# Reading a nanobody interface, swap by swap

Our starting design is a nanobody modelled against an antibiotic biosynthesis monooxygenase from Chloroflexota, with its CDR1 and CDR3 loops supplying most of the contact.

Target sequence: MPAYGCYVKFTTQPGQRDALVEHLLSAAAFIEKAAGCELYIINTSPTEPESVWVTEVWRSQEEHDASLTIEGAQAAIKQVLPLLAGSPEKIDVLPVGGKGLSLA

Starting nanobody: QVQLVESGGSLVQPGGSLRLSCAASGRIFNLLAIGWFRQAPGKEREFVAAIESSDGRTNYADSAKGRFTLSRDNTKNTVYLQMNSLKPDDTAVYYCAALFSWGSRPNVKLPLYWGQGTQVTVSS

Modelled complex:
């Protein structure tokens, strides 16, 4: 199965950017235990103070999808919803290689 | 918490039409996709259709295509499912759901919240 990547953009309610970052960093600690996650980076924007980006690479899209159903994942998603100003935007990509990834 | 209230379920004859409504509360209507699932007796709950909050894009199961139409009224926080050319096989409890979706990813919706369901019966 091909490797899967995505860029997810969150836009928060005013003043909620750092709270969202805290929740995402906590989720990243659990994601480190998820099968197939190769990269999970939380980014803030230098120009948009309510924007948070997540950069993800997974060994497969199937493993990414499975991570959304692990115990606690839906509860974690529900805790993030009040911080958001709108639905997250997502761009799917197919990683083909590069520095920092070990795609077997 | 999101509150989803379905209405419009009824007994109709084959070939008839019915419109279901799902009123959602709060700003969650604007954060989540709203969709419909159905469950016939003895069967698993199955996806019917969903409409995205971000751009209004719709997605339909094969069984619904060409017969069912979603629309969204943002002033009433309500999603409508117009069902035409109804068949006995459409008999089910129809559930409204609020779904966390990833925009460009059409194959999985994560139902986070469910309504109580409304019965649709297609029979003479």

Numbering runs sequentially along each chain, rather than by an antibody scheme. Every structure and every effect on binding here is computed, not measured.

In CDR3, the binder's Phe100, Leu110, Leu112 and Tyr113 cover a helical surface that includes the target's Leu68, Gln74, Ile77, Lys78 and Leu81. Binder Trp102 reaches the target's strand residues Val8 and Lys90. In CDR1, Arg27 hydrogen-bonds to the backbone of target Pro82, and Leu32 rests on target Leu81. The backbone of binder Leu31 and CDR2's Ser53 both hydrogen-bond to Ser87 in a target loop.

Each round alters the best binder so far, the incumbent, and is judged against it.

## Round 1

Q: Is the Ile28Phe + Pro111His variant likely to gain or lose affinity for the target?

A: Likely to lose it. In CDR1, Phe28 finds target Leu81 where isoleucine had no steady partner, while CDR3's His111, like the proline, only grazes target Gln74. But the binder shifts, losing the Leu31 hydrogen bond and its packing on target Pro88 and Val8. The new contact apparently cannot pay for that disturbance.

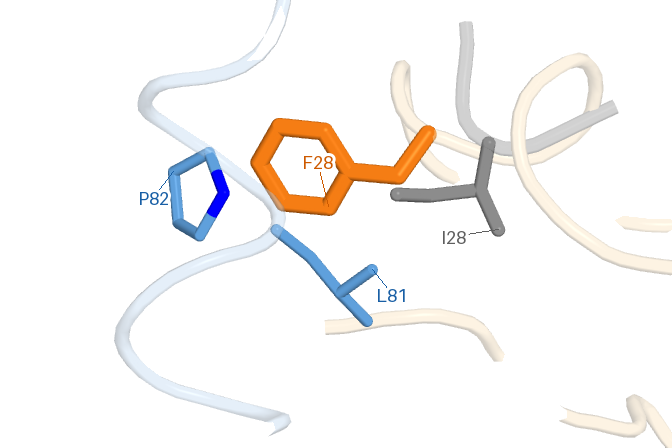
Ile28Phe near target Leu81 and Pro82, with the old side chain gray, the new one orange and target residues blue. In every panel, a dashed line is a polar contact in that particular model; the discussion ignores those that don't recur across predictions.

## Round 2

Q: Does Tyr113Leu weaken or strengthen the binder's association with the target?

A: It is predicted to weaken it. CDR3's Tyr113 lies against target Lys78, and with leucine the complex cannot be modelled reliably. A flat aromatic ring may suit lysine's long side chain better than a branched aliphatic group does.

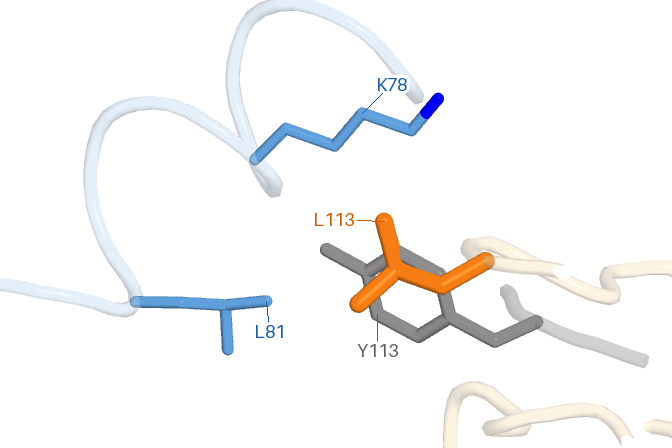
Tyr113Leu beside target Lys78 and Leu81.

## Round 3

Q: Would Leu32Phe + Phe100Met be a gain or a loss for binding?

A: A predicted loss. Both original residues touch target Leu81, and Phe100 also covers Ile77 and Pro88. The variant has no dependable placement. Both replacements are hydrophobic, so shape probably matters here too, though we cannot say which swap does the damage.

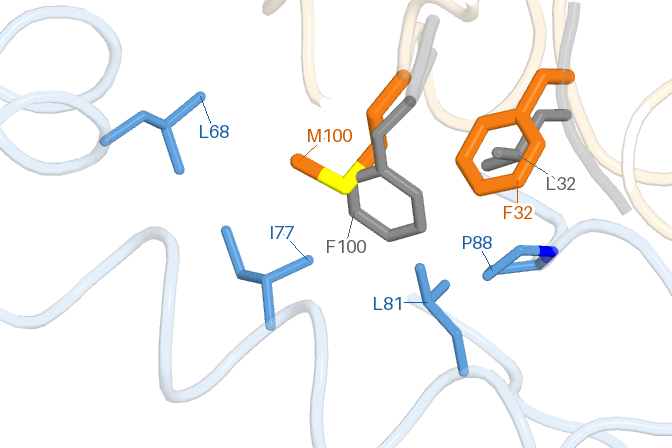
Leu32Phe + Phe100Met with target Leu68, Ile77, Leu81 and Pro88.

## Round 4

Q: Should we expect Leu32Lys + Tyr113Lys to gain or lose affinity?

A: Expect a large loss. The binding arrangement becomes uncertain. In the old one, Lys32 would bring charge to the target's hydrophobic Leu81, and Lys113 would face a like charge on target Lys78. Either mismatch could contribute.

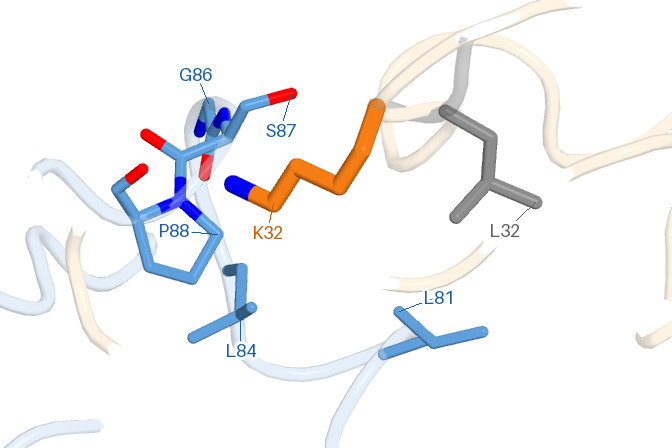
Leu32Lys near target Leu81, Leu84 and Pro88, with the variant laid onto the earlier pose.

## Round 5

Q: Does Arg27Lys weaken or strengthen the association?

A: Neither, by prediction, so the incumbent stays. Lys27 still rests on target Pro82 but drops the hydrogen bond to its backbone, and binder Trp102 leaves target Val8. That bond looks dispensable when the CDR1 side chain remains long and positive.

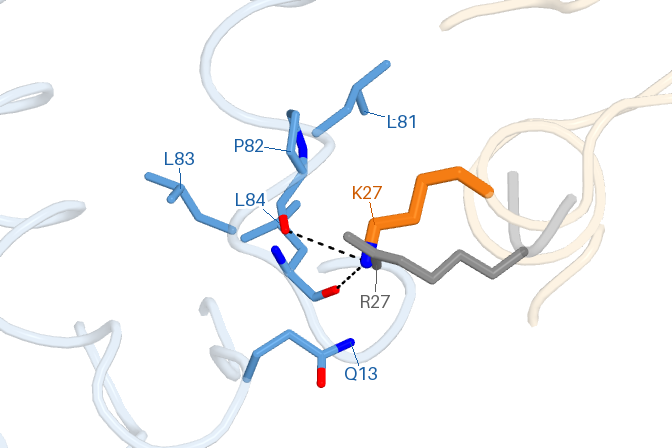
Arg27Lys beside target Gln13, Pro82 and Leu84.

## Round 6

Q: Would Ser104Gly + Leu110Ile be a gain or a loss?

A: A predicted gain, and both CDR3 swaps enter the new incumbent. Ile110 keeps leucine's contacts with target Leu68 and Ile77. Ser104 only brushed target Lys90, and Gly104 brushes Lys90 and Asp92.

The larger changes are nearby: binder Phe100 adds target Leu84, and binder Trp102 trades Val8 and Lys90 for the hydrophobic Phe10 and Ile77. Glycine's backbone freedom may let the loop settle differently, but this round cannot separate the swaps.

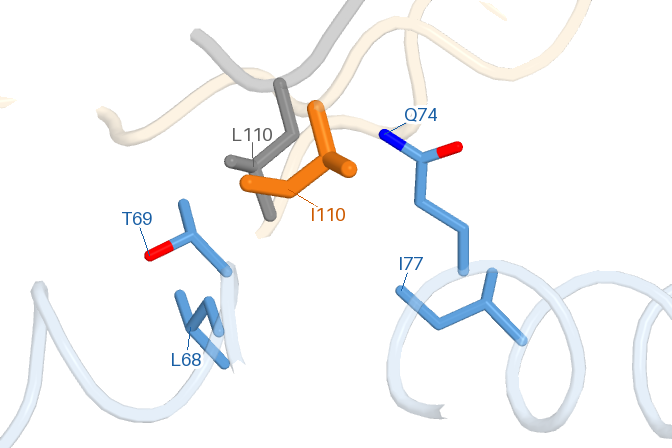
Leu110Ile among target Leu68, Thr69, Gln74 and Ile77.

## Round 7

Q: Is Ser101Ile + Val108Ile likely to gain or lose affinity?

A: Likely neither; affinity probably holds, and the incumbent stays. In CDR3, Ile101 presses on target Ser87, which serine only skimmed, while Ile108 gives up valine's contact with target Leu68. Binder Trp102 moves to target Val8 and His64, and binder Leu31 replaces Phe100 on target Leu84. These exchanges seem to cancel.

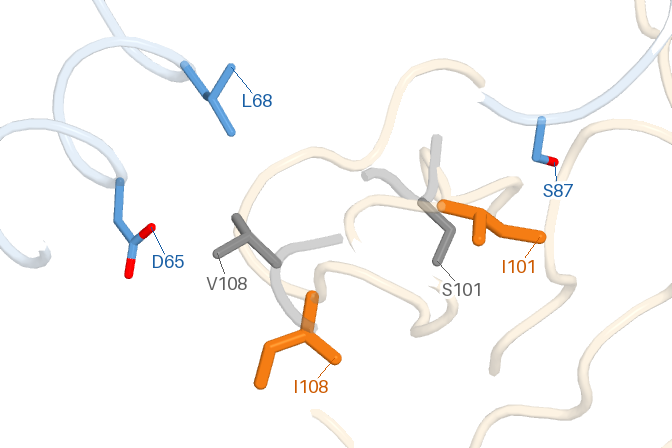
Ser101Ile + Val108Ile with target Asp65, Leu68 and Ser87.

## Round 8

Q: Does Phe100Lys + Gly103Gln weaken or strengthen the association?

A: It weakens it sharply in the prediction. No trustworthy arrangement emerges. Binder Phe100 had covered target Ile77, Leu81, Leu84 and Pro88, whereas Gly103 hardly met target Lys90. Putting a charge on that hydrophobic patch is the natural suspect, though the glutamine may add to the cost.

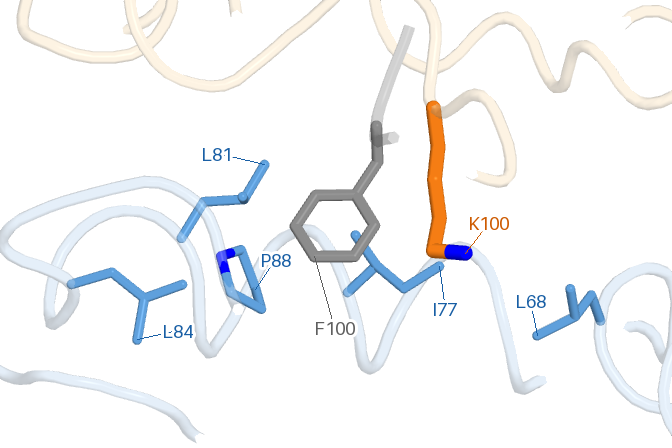
Phe100Lys among target Ile77, Leu81, Leu84 and Pro88.

## Round 9

Q: Would Gly103Arg be a gain or a loss?

A: A predicted loss. Where glycine made little contact, Arg103 packs against target Ser87 and Glu89, forms a salt bridge with Glu89 and makes a backbone hydrogen bond with Pro88. However, binder Phe100 leaves target Leu84, Trp102 trades target Ile77 for Lys90, and Arg105 loses its backbone bond to target Asp92. An attractive salt bridge may not be worth rearranging CDR3.

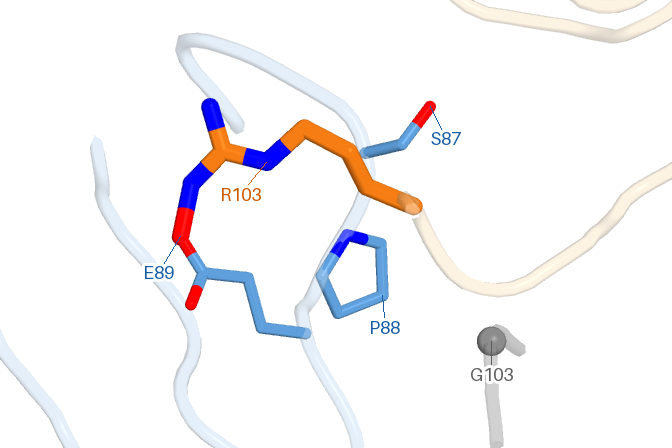
Gly103Arg beside target Ser87, Pro88 and Glu89, with the old binder laid onto the new pose.

## Round 10

Q: Is Val108Ser likely to gain or lose affinity?

A: Likely to lose it. The small, polar serine lets go of target Leu68, and binder Phe100, Trp102 and Arg105 lose the same contacts as in round 9. Ile108 also left Leu68, in a pair that held steady, so valine's hydrophobic bulk may matter partly as support for CDR3.

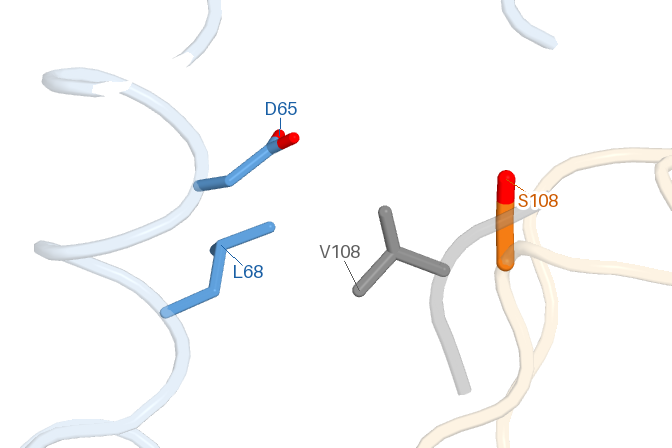
Val108Ser near target Asp65 and Leu68.

## Round 11

Q: Does Arg105His + Val108Ala weaken or strengthen the association?

A: The modelled association weakens. His105 touches target Gln61, but the backbone bond that Arg105 made to Asp92 is gone. Ala108 scarcely reaches target Leu68. CDR3 loosens its hold at both positions, and either could be responsible.

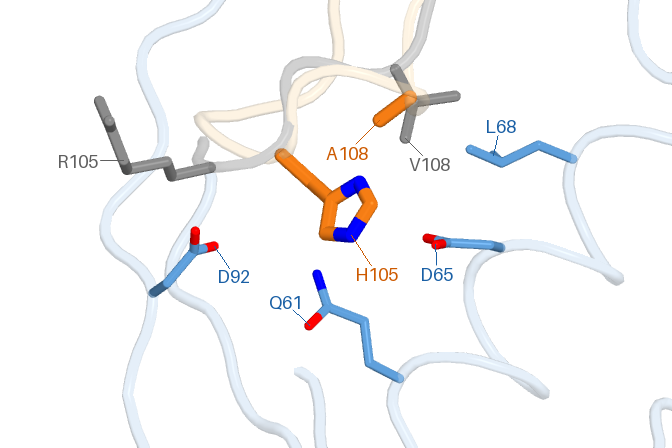
Arg105His + Val108Ala with target Gln61, Asp65, Leu68 and Asp92.

## Round 12

Q: Would Phe100Lys + Gly103Met be a gain or a loss?

A: A large predicted loss. The binder again has no well-defined seat, with Phe100's hydrophobic packing removed. Methionine at 103 does no better than glutamine, which points toward the shared lysine. Still, both variants also remove Gly103, and replacing that alone was costly in round 9.

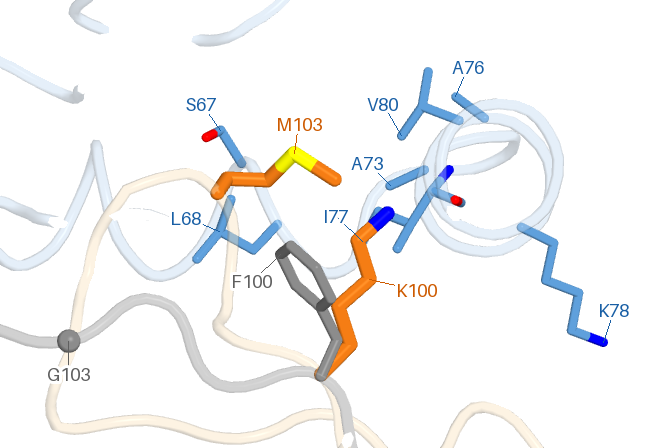
Phe100Lys + Gly103Met near target Leu68, Ile77 and Lys78, with the variant laid onto the earlier pose.

## Round 13

Q: Is Gly104Phe + Ile110Phe likely to gain or lose affinity?

A: Likely to lose a great deal. Phe104 packs against target His64, Leu68 and Lys90, far beyond glycine's light touch, while Phe110 exchanges Leu68 and Ile77 for Gln74. Binder Phe100 moves onto target Leu68 and off Leu81, Leu84 and Pro88. Despite new contacts elsewhere, the added rings seem to crowd CDR3 out of its fit.

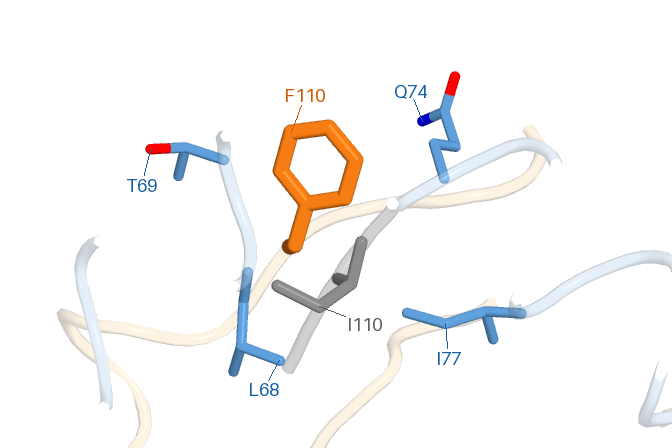
Ile110Phe among target Leu68, Thr69, Gln74 and Ile77.

## Round 14

Q: Does Val108Tyr weaken or strengthen the association?

A: It is expected to weaken it. Tyr108 keeps target Leu68 and adds Asp65, but binder Phe100 loses target Leu84, and Trp102 trades target Phe10 and Ile77 for Lys90. A large ring here apparently disturbs hydrophobic packing farther along the loop.

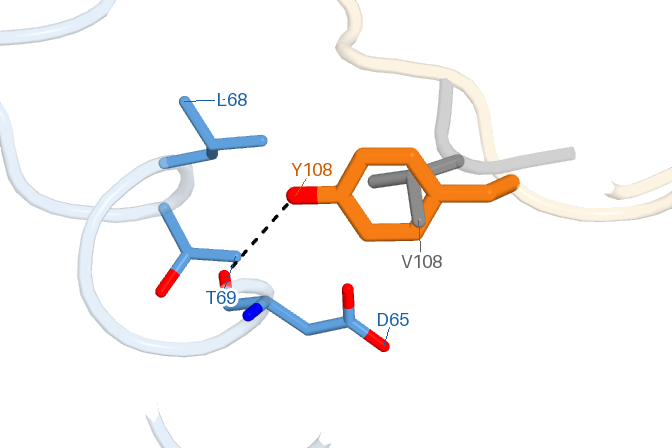
Val108Tyr beside target Asp65, Leu68 and Thr69.

## Round 15

Q: Would Leu112Val be a gain or a loss?

A: A predicted loss. CDR3's Leu112 spans Gln74, Ile77, Lys78 and Leu81 on the target's helical face. Valine keeps Ile77, Lys78 and the backbone hydrogen bond to Lys78, but misses Gln74 and Leu81. It is probably just too short.

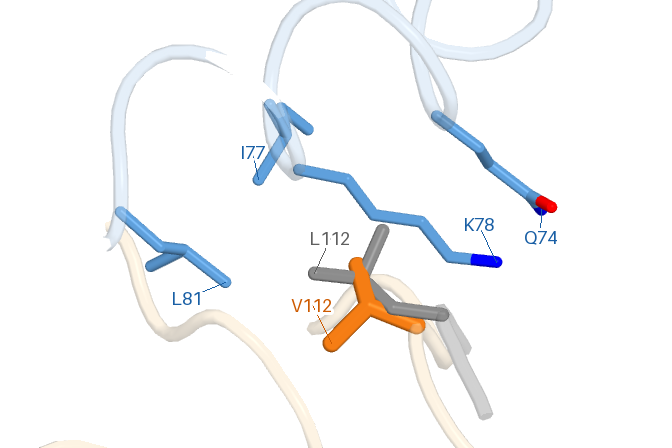
Leu112Val against target Gln74, Ile77, Lys78 and Leu81.

## Round 16

Q: Is Val108Ala by itself likely to gain or lose affinity?

A: Likely to lose it. Alanine only grazes target Asp65 and Leu68, and binder Phe100, Trp102 and Arg105 change contacts as they did with serine. Being nonpolar is apparently not enough without valine's size. This swap could account for round 11, leaving the effect of His105 unknown.

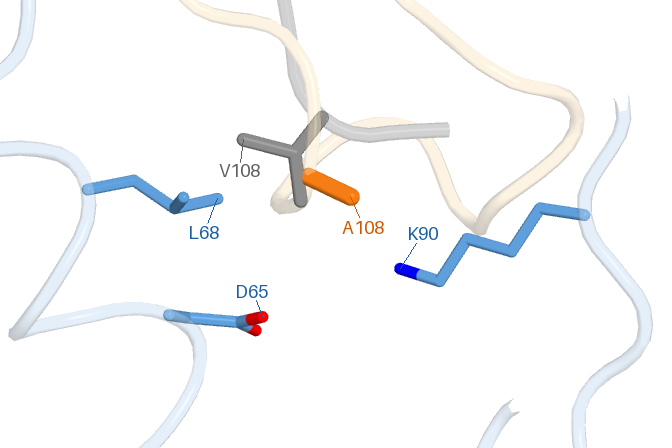
Val108Ala near target Asp65, Leu68 and Lys90.

## Round 17

Q: Does Arg27Asp weaken or strengthen the association?

A: It weakens the predicted association. The incumbent's Arg27 hydrogen-bonds to the backbone of target Pro82 and Leu84, whereas Asp27 finds no lasting partner. Short and negative, it cannot donate to backbone carbonyls. Since lysine was tolerated, length, positive charge or both seem to count.

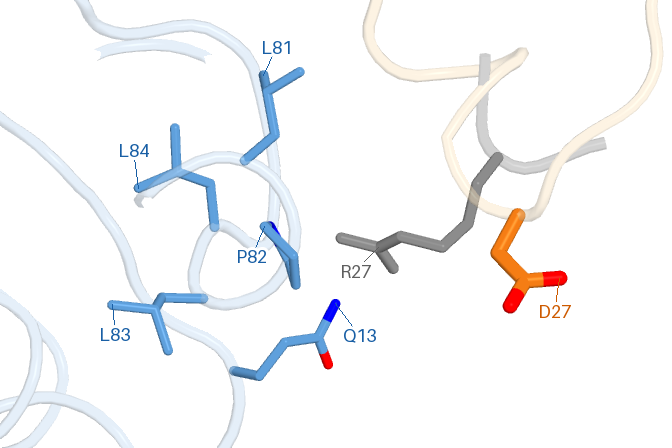
Arg27Asp near target Gln13, Pro82 and Leu84.

## Round 18

Q: Would Ile110Leu be a gain or a loss?

A: A predicted gain, and this variant becomes the incumbent. The restored leucine keeps target Leu68 and exchanges Ile77 for Thr69 and Gln74. CDR1 engages further, with Arg27 on target Gln13, Ile28 on Pro82 and Leu31 on Leu84. Meanwhile binder Phe100 releases target Leu81 and Leu84, and Trp102 releases Phe10.

Leucine branches farther from the backbone than isoleucine, which may suit this helical surface. With position 110 restored, the advance over the start belongs to Ser104Gly.

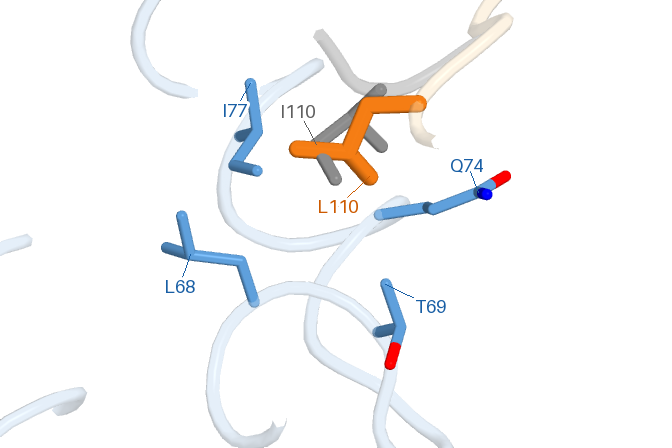
Ile110Leu among target Leu68, Thr69, Gln74 and Ile77.

## Round 19

Q: Is Pro106Gly likely to gain or lose affinity?

A: Likely to lose it. CDR3's Pro106 has no steady target partner, and glycine merely skims target Gln61. Binder Arg105 loses its bond to the backbone of target Lys90, though it also escapes that residue's like charge. Binder Leu110 leaves target Thr69, while Phe100, Asn107 and Val108 gain contacts. These mixed changes do not explain the result; proline's stiffness may help hold the loop's shape.

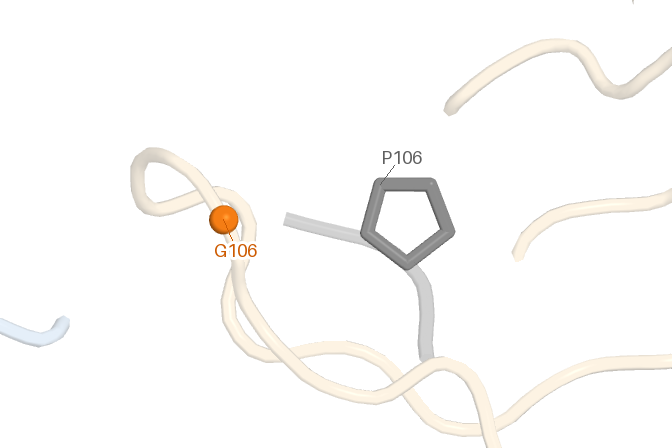
Pro106Gly, with the old binder laid onto the new pose and no target residue close enough to draw.

## What this target wants

The best design overall comes from round 18. It differs from the start only by Ser104Gly, yet is predicted to bind far better, with moderate confidence in the modelled interface.

Final nanobody: QVQLVESGGSLVQPGGSLRLSCAASGRIFNLLAIGWFRQAPGKEREFVAAIESSDGRTNYADSAKGRFTLSRDNTKNTVYLQMNSLKPDDTAVYYCAALFSWGGRPNVKLPLYWGQGTQVTVSS

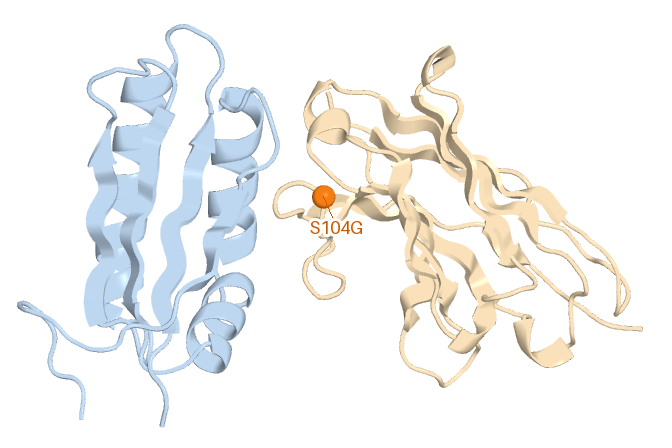
The final complex, with the target pale blue, the binder pale orange and the changed position, Ser104Gly, shown as orange spheres.

The predictions favor well-fitted hydrophobic side chains over the target's helical face and neighbouring loop. In CDR3, that means Phe100 on target Ile77 and Pro88, leucines at 110 and 112 around target Leu68 and Gln74, and aromatic Tyr113 on target Lys78. In CDR1, Ile28, Leu31 and Leu32 gather on target Leu81, while position 27 prefers a long, positive side chain near target Pro82.

Along the target's strands, binder Trp102, never swapped, covers Val8 and Lys90, and binder Gly103 and Arg105 hydrogen-bond to the backbone of target Pro88 and Lys90 respectively. The predictions favor glycine at 103 and 104, proline at 106 and a medium, branched residue such as valine at 108, probably for the loop shape they allow.

They disfavor shortening 108 or 112 and putting an acid at 27. Variants that bring charge to 32 or 100, or rings to 104 and 110, fare worst, although those swaps come only in pairs. Here, a new contact is seldom predicted to be worth disturbing the packing around it.